# Editing a nanobody against a DUF4372 domain

This largely helical site posed a problem of mixed chemistry: arginines, a glutamate and polar histidines lay among hydrophobic side chains, so a binder had to cover nonpolar surface without stranding charges. The target was a DUF4372 domain-containing protein from the PVC group. All structures and outcomes here were computed, and none came from an experiment.

Target sequence: MTRTKIEVQPALVRRISGLDDLARILFPDNRDHRRVFIAIWVELKYADGQFVQSFSHLPTSHGFSERVLEIVRAKLKRMGVLKRVSHFSPCHGHTGGWTFSERLAGCLVTLATAVRTARVPSGRKTDEQKDRDSILYV

Starting nanobody: QVQLQESGGGLVQPGGSLRLSCAASGSTESPYMMGWYRQVPGKERELVATIYSNGFPFFADSARGRFTISRGNAKNTVYLQMNNLKPEDTAVYYCWSLRSRYTAEHTWGQGTQVTVSS

This is the structural model for those sequences.
Amino acid sequence: MTRTKIEVQPALVRRISGLDDLARILFPDNRDHRRVFIAIWVELKYADGQFVQSFSHLPTSHGFSERVLEIVRAKLKRMGVLKRVSHFSPCHGHTGGWTFSERLAGCLVTLATAVRTARVPSGRKTDEQKDRDSILYV
Amino acid sequence: QVQLQESGGGLVQPGGSLRLSCAASGSTESPYMMGWYRQVPGKERELVATIYSNGFPFFADSARGRFTISRGNAKNTVYLQMNNLKPEDTAVYYCWSLRSRYTAEHTWGQGTQVTVSS
Repeated sequence: MTRTKIEVQPALVRRISGLDDLARILFPDNRDHRRVFIAIWVELKYADGQFVQSFSHLPTSHGFSERVLEIVRAKLKRMGVLKRVSHFSPCHGHTGGWTFSERLAGCLVTLATAVRTARVPSGRKTDEQKDRDSILYV
Repeated sequence: QVQLQESGGGLVQPGGSLRLSCAASGSTESPYMMGWYRQVPGKERELVATIYSNGFPFFADSARGRFTISRGNAKNTVYLQMNNLKPEDTAVYYCWSLRSRYTAEHTWGQGTQVTVSS
């Protein structure tokens, strides 16, 4: 069973200064996966419209296997960093490709918001009312 | 027809430096990517470094920190600066280019020998 894993240590997250640091957060256990992640990210970042039809040149241009490319691409899709999209045109029909997904970033913003707002009392409860509510919840 | 011309190989002592150059000719468009592979006899070619036309580099682990890669002003030339060379860096170094991300076509140079030996 393969699940996505993100290293959420506050000290590491506070010190993110570039793509290498992000790669270590997203792929903490596998140097080869980090290298493939960086290659995919850079390819998308600098593509026209941040859309690419294929990453099939990356194994040759960046010296890794097609299998590792497939593994990392699938992992990034599951994490919500990449998404598969279709572009439709009347002349050519659907043209499939890859772009950045907002799903991971959106989920993390939602989580941050929930962490912050859950500690704010509903209405204008005093500290005593908040403590009493905790006791009643028992 | 695109041709790649390498230069700068040779014999150097451990800890020494070499600068490899490669020029693409036969096309008016600069390649999308250029870079360097190397091959030790009996082994497959392996990436050393590659660079996009916008100047973004990518390194193999063995080259990171010791080698730098750059493109010339016209973007049809690539340079590999190799510092702190080790005997395991001994190989034939091949210039490589990819014209466009949308083609499977890439071009190899003829190779230049780098030998690191006392």

Numbering runs sequentially along each chain rather than by an antibody scheme. Every edit was made in the binder, and each variant was compared with the parent sequence, the best design up to that point.

## Asparagine 54 to histidine, arginine 99 to lysine

In this variant, predicted recognition of the target improved, and both edits were carried forward. In CDR2, Asn54 had only grazed target Tyr46, whereas the histidine ring rested against it. CDR3 position 99 made no lasting contact with either side chain. Ring packing was a plausible source of the gain, though neither edit was tested alone.

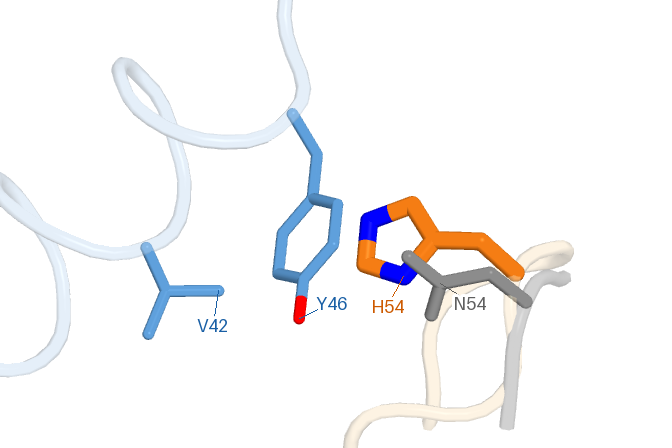
Asparagine 54 to histidine beside target Val42 and Tyr46, with the old side chain gray, the new one orange and target residues blue. Each close-up shows one of several predicted models, with close polar atoms joined by dashes; the text counts only contacts that most of the models share.

## Methionine 33 to serine, histidine 54 to phenylalanine

This variant behaved in the model as a compromised binder and was dropped. Serine lost the packing of CDR1 Met33 against target Ser61 and His62, while Phe54 kept target Tyr46 and added Val42. Binder Asp61 also lay near the like-charged target Asp32. The cost could not be assigned to either edit.

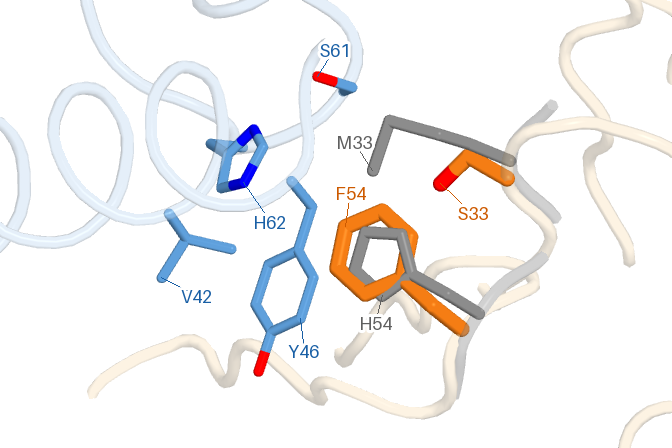
Methionine 33 to serine and histidine 54 to phenylalanine, with target Val42, Tyr46, Ser61 and His62.

## Proline 57 to glutamate, tyrosine 102 to asparagine

This variant was predicted to be a better binder than the parent sequence and replaced it. Neither position, in CDR2 and CDR3 respectively, held the target before or after. Binder Tyr52 gained a hydrogen bond to target His62, but that bond had also appeared in the previous, poorer variant, so contacts left the gain unexplained.

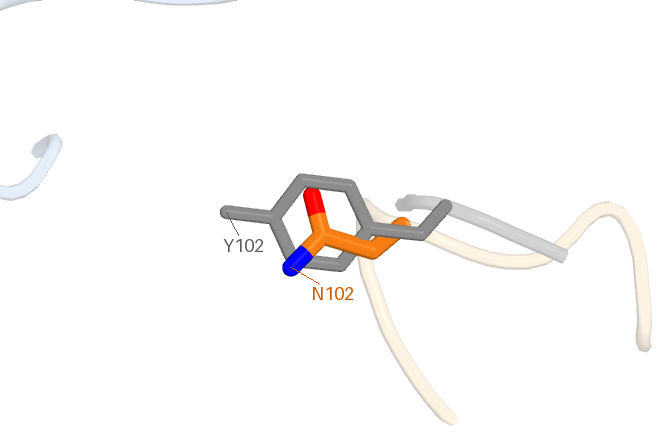
Tyrosine 102 to asparagine, with no target residue near enough to draw.

## Phenylalanine 58 to tyrosine, arginine 101 to tyrosine

Computed target engagement was comparable to that of the parent sequence, which was retained. In CDR2, Tyr58 still lay against target Arg35 and His62, losing Ile38 but hydrogen bonding to Arg35. In CDR3, Tyr101 gave up the arginine's salt bridge to target Glu43. New contacts, including those of binder His106 with target His57 and Ser61, may have compensated.

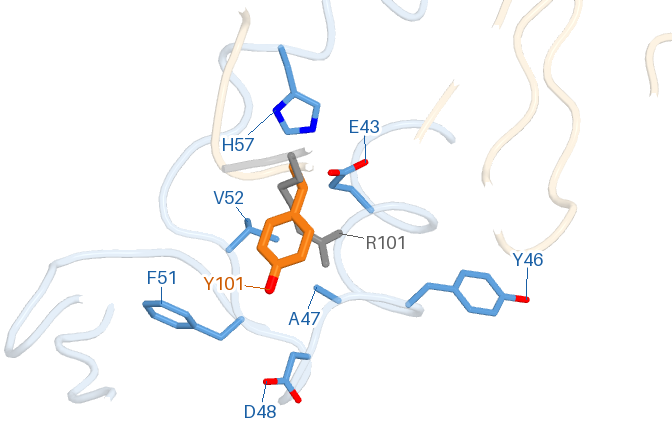
Arginine 101 to tyrosine, with target Glu43, Ala47, Asp48 and His57.

## Tyrosine 52 to lysine, phenylalanine 56 to tryptophan

Predicted recognition was far poorer, and no reliable complex emerged. Binder Tyr52 had covered target Val42 and His62 and hydrogen bonded to Glu43 and His62, while binder Phe56 had covered target Ile38 and Val42. Lysine may have buried a charge, or tryptophan crowded the helix.

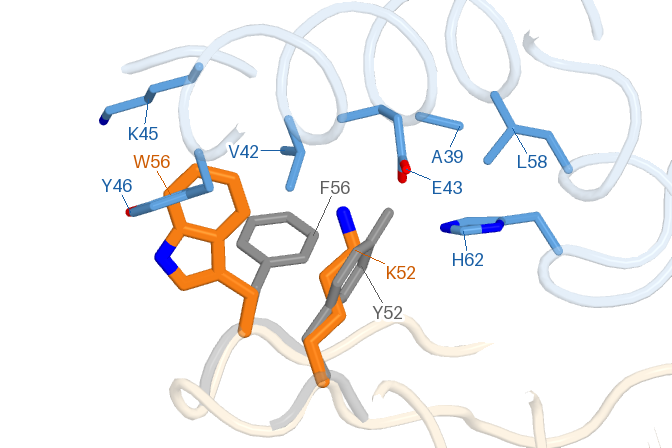
Tyrosine 52 to lysine and phenylalanine 56 to tryptophan, laid onto the earlier pose near target Val42, Glu43 and His62.

## Histidine 54 to asparagine, asparagine 102 to tyrosine

This double reversion behaved in the model as an equivalent binder and was not adopted. Asn54 again only brushed target Tyr46, and binder position 102 stayed clear of the target. Contacts shifted elsewhere in both directions. Neither His54 nor Asn102 therefore seemed indispensable in this background.

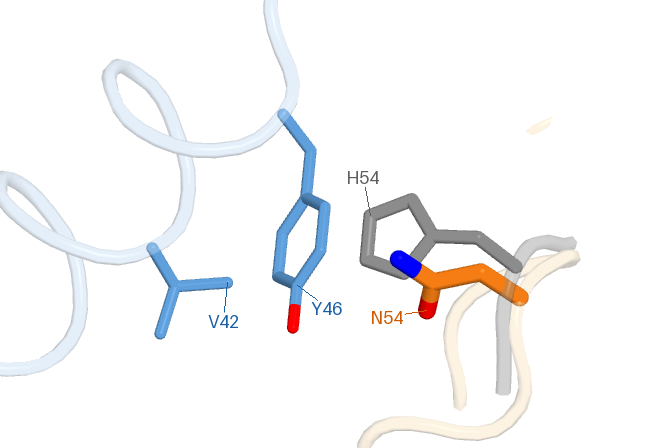
Histidine 54 to asparagine, with target Val42 and Tyr46.

## Phenylalanine 56 to leucine, phenylalanine 58 to glutamate

This variant was predicted to bind far worse than the parent sequence, with no dependable placement on the target. The two CDR2 rings had together covered target Arg35, Ile38, Val42 and His62. Glutamate could in principle pair with arginine, but losing both rings probably removed too much packing.

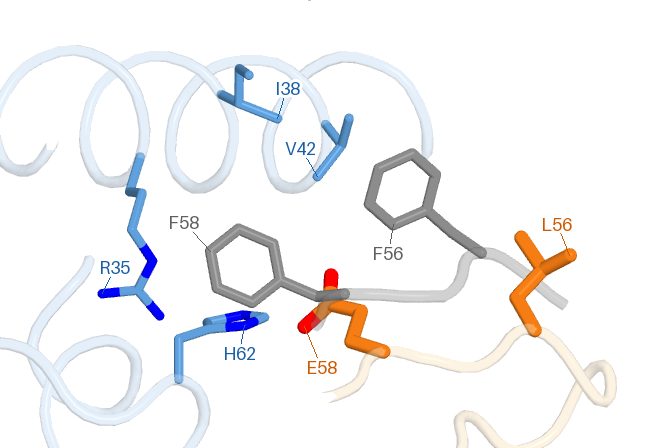
Phenylalanine 56 to leucine and phenylalanine 58 to glutamate, with target Arg35, Ile38, Val42 and His62.

## Phenylalanine 58 to leucine, leucine 98 to isoleucine

Computed engagement fell sharply, and the binding mode became uncertain. Binder Phe58 had met target Arg35, Ile38 and His62, and CDR3 Leu98 had met target His57. Both replacements stayed hydrophobic, suggesting that shape mattered at one or both positions: leucine lacks a flat face, and isoleucine branches closer to the backbone.

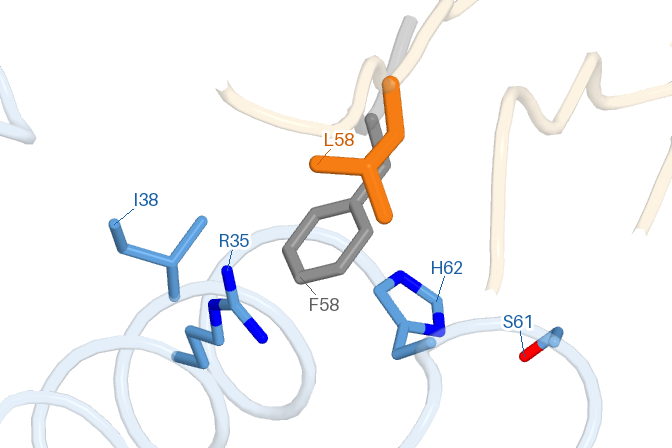
Phenylalanine 58 to leucine, with target Arg35, Ile38 and His62.

## Methionine 33 to tyrosine, phenylalanine 58 to glutamine

Predicted recognition was far poorer than in the parent sequence. Tyr33 reached target His57 and hydrogen bonded to Glu43, while binder Tyr32 and Tyr52 lost their own bonds to that glutamate. Gln58 bonded to target His62 but left Arg35 and Ile38. The bulky new ring may have displaced established partners instead of adding to them.

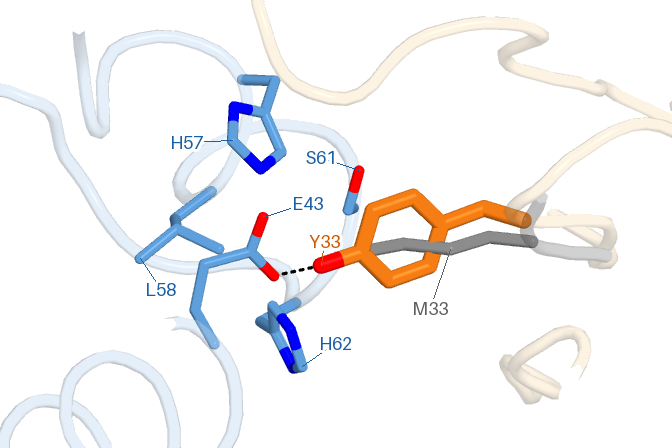
Methionine 33 to tyrosine, with target Glu43, His57, Ser61 and His62.

## Proline 31 to leucine, methionine 33 to alanine

This variant behaved in the model as an improved binder and became the parent sequence. Neither new CDR1 residue held the target, so the methionine's contacts with target Ser61 and His62 vanished. Binder Tyr52 exchanged target Val42 and Glu43 for His57, binder His106 also reached His57, and binder Arg101 bonded to the backbone of target Tyr46.

The loops may have settled differently. Smallness at position 33 was not a sufficient explanation, since the serine variant had fared worse.

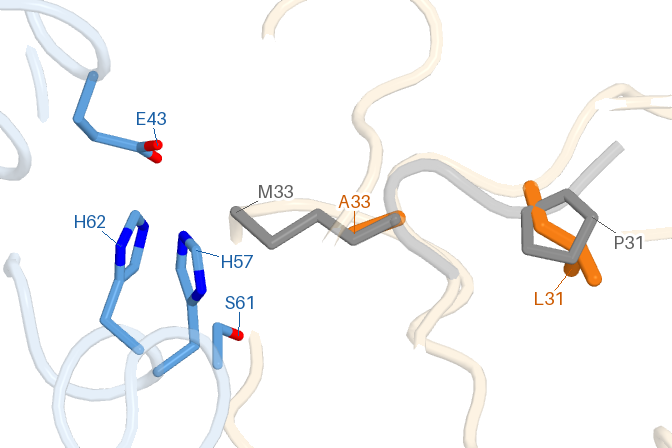
Proline 31 to leucine and methionine 33 to alanine, with target Glu43, His57, Ser61 and His62.

## Histidine 54 to asparagine, alanine 104 to proline

This variant was predicted to be a worse binder and was set aside. Asn54 loosened the contact with target Tyr46, CDR3 position 104 moved from target Ser56 to His57, and binder Arg101 lost its bond to the Tyr46 backbone. Asparagine had been tolerated earlier, which cast suspicion on proline's rigidity, although the background had changed.

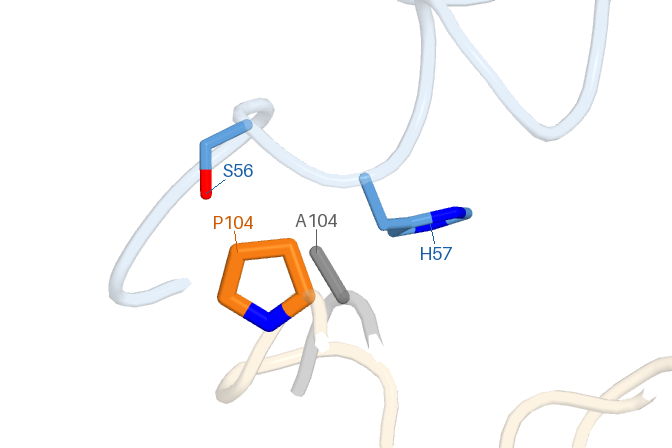
Alanine 104 to proline, with target Ser56 and His57.

## Tyrosine 32 to leucine, phenylalanine 58 to aspartate

Computed engagement was greatly reduced, leaving no trustworthy pose. CDR1 Tyr32 had both leaned on and hydrogen bonded to target Glu43, and leucine has no hydroxyl for such a bond. Aspartate simultaneously removed the ring against target Arg35 and His62, so either loss could have contributed.

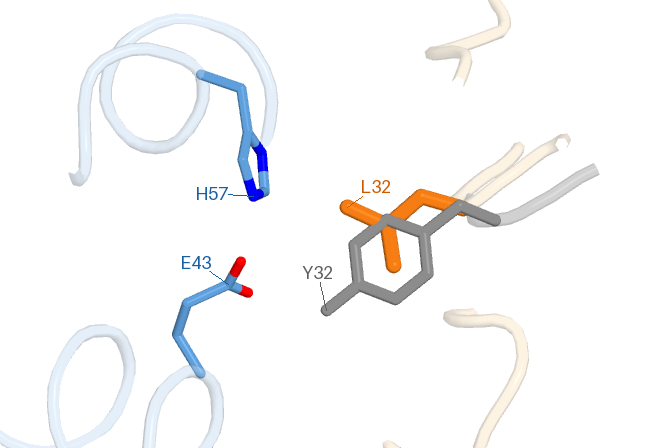
Tyrosine 32 to leucine, laid onto the earlier pose near target Glu43 and His57.

## Serine 30 to isoleucine, glutamate 105 to aspartate

Predicted recognition matched that of the parent sequence, which stayed in place. Neither position, in CDR1 and CDR3 respectively, engaged the target before or after. Binder Asn102 gained hydrogen bonds to the backbone of target Gln53 and Ser54, without evident benefit.

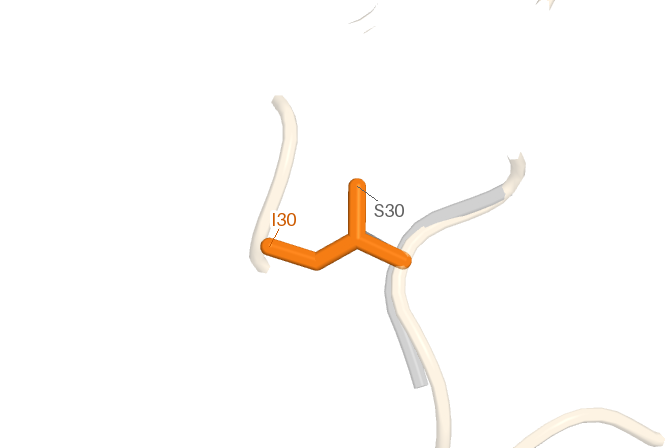
Serine 30 to isoleucine, with no target residue within drawing range.

## Threonine 50 to alanine, phenylalanine 56 to serine

This variant behaved in the model as a severely compromised binder that could not be placed reliably. Alanine removed the CDR2 hydroxyl that had bonded to the backbone of target Ser61, and serine removed the ring covering target Val42. A polar anchor and a hydrophobic one were thus lost together.

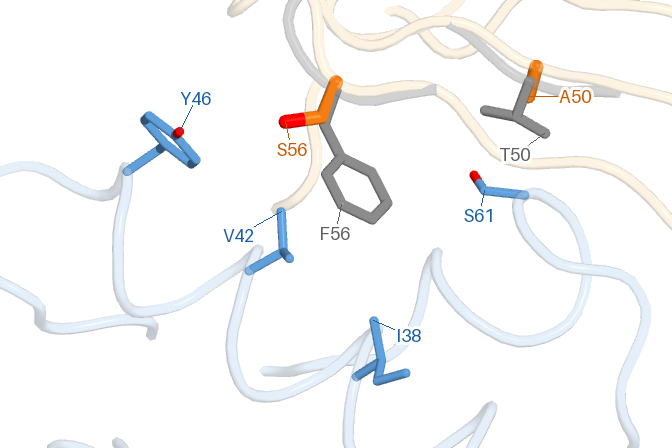
Threonine 50 to alanine and phenylalanine 56 to serine, laid onto the earlier pose near target Val42 and Ser61.

## Serine 30 to isoleucine, serine 53 to asparagine

This variant was predicted to bind about as well as the parent sequence and was not kept. Both positions stayed out of steady reach of the target, consistent with their tolerance of these edits.

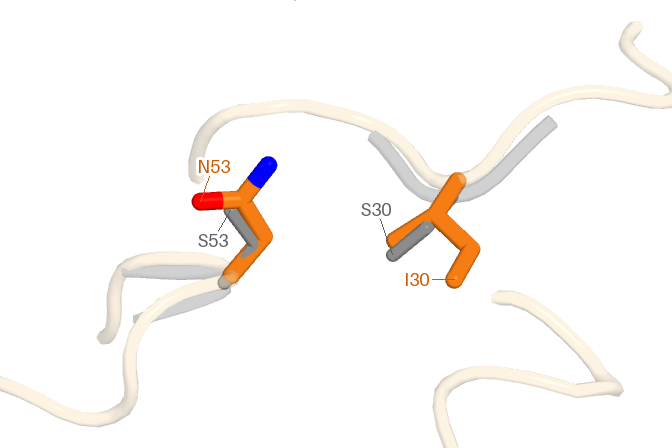
Serine 30 to isoleucine and serine 53 to asparagine, with no target residue close enough to show.

## Tyrosine 52 to glutamine, phenylalanine 58 to tryptophan

Computed engagement dropped steeply. Trp58 kept target Arg35 and His62, added Ala39 and bonded to the His62 backbone. Gln52, however, only skimmed target Glu43 and His62, where tyrosine had gripped both His57 and His62. Binder Arg101 also lost its bonds to the target backbone. Losing the tyrosine seemed the likelier cause.

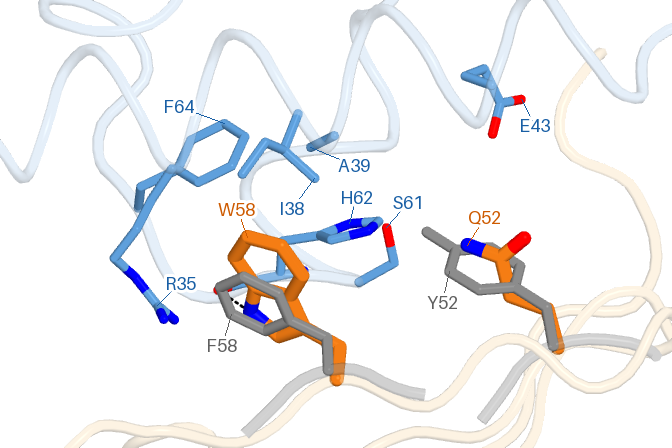
Tyrosine 52 to glutamine and phenylalanine 58 to tryptophan, with target Arg35, Ala39, Glu43 and His62.

## Phenylalanine 56 to leucine, leucine 98 to tryptophan

Predicted recognition was far poorer, with no credible complex. Leucine offered less surface than the ring that had covered target Val42, and tryptophan may have been too large for the space binder Leu98 filled beside target His57.

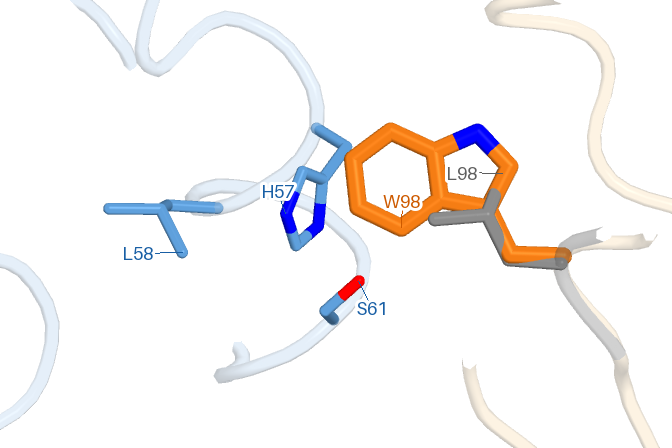
Leucine 98 to tryptophan, laid onto the earlier pose near target His57, Leu58 and Ser61.

## Phenylalanine 58 to aspartate, alanine 104 to isoleucine

This variant behaved in the model as an equivalent binder, and the parent sequence stood. Asp58 formed a salt bridge with target Arg35 and a hydrogen bond to His62, while binder Phe56 spread onto target Ile38 and His62. Ile104 lost contact with target Ser56. Charge pairing apparently could replace the ring here, which pointed to tyrosine 32 to leucine as the likelier liability in the earlier aspartate variant.

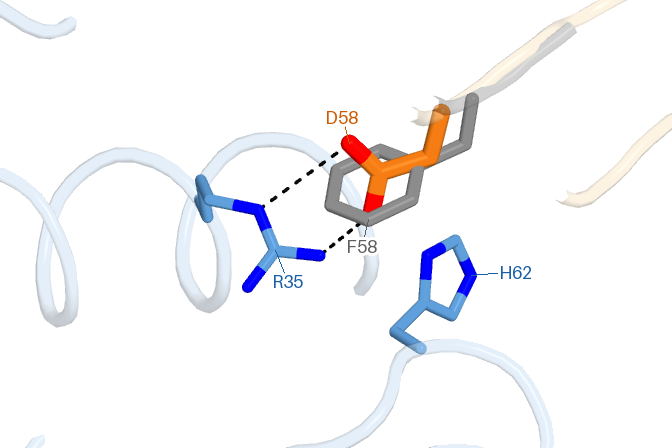
Phenylalanine 58 to aspartate, with target Arg35 and His62.

## The resulting design

The best design carried Leu31, Ala33, His54, Glu57, Lys99 and Asn102. It was predicted to bind far better than the starting nanobody, with a confidently modelled interface, although only His54 among these residues directly engaged the target.

Final sequence: QVQLQESGGGLVQPGGSLRLSCAASGSTESLYAMGWYRQVPGKERELVATIYSHGFEFFADSARGRFTISRGNAKNTVYLQMNNLKPEDTAVYYCWSLKSRNTAEHTWGQGTQVTVSS

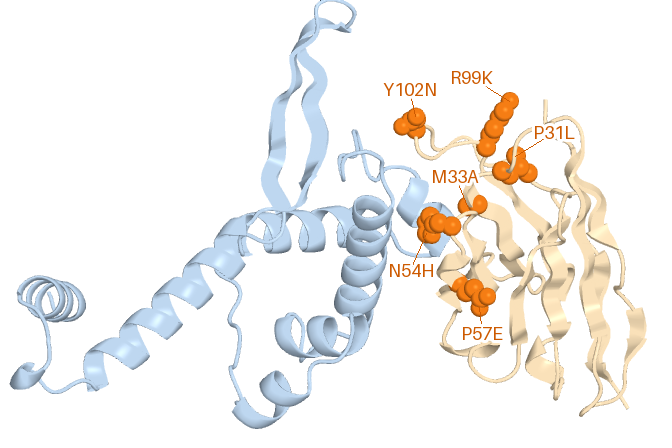
The final complex, with the target pale blue, the binder pale orange and side chains that differ from the start as orange spheres.

## What the predictions favored

The predictions favored binder Tyr52 against target His57 and His62, Phe56 over target Val42, Tyr32 bonded to target Glu43, Thr50 bonded to the target Ser61 backbone, and Leu98 beside target His57. Every variant that replaced one of these fared far worse, though always with a second edit present.

Binder position 58 accepted phenylalanine, tyrosine or aspartate, each able to engage both target Arg35 and His62. The favored design also placed histidine against target Tyr46 and paired binder Arg101 with target Glu43, though both could be replaced in some backgrounds. Framework residues completed the interface, with binder Tyr37 and Trp108 at target Thr60 and binder Asp61 paired with target Arg31.

The predictions argued against stripping or enlarging the central aromatics and reshaping Leu98, and less firmly against tyrosine at binder position 33 or proline at 104. Noncontacting loop positions seemed the safer place to explore, since each improved variant included at least one edit there.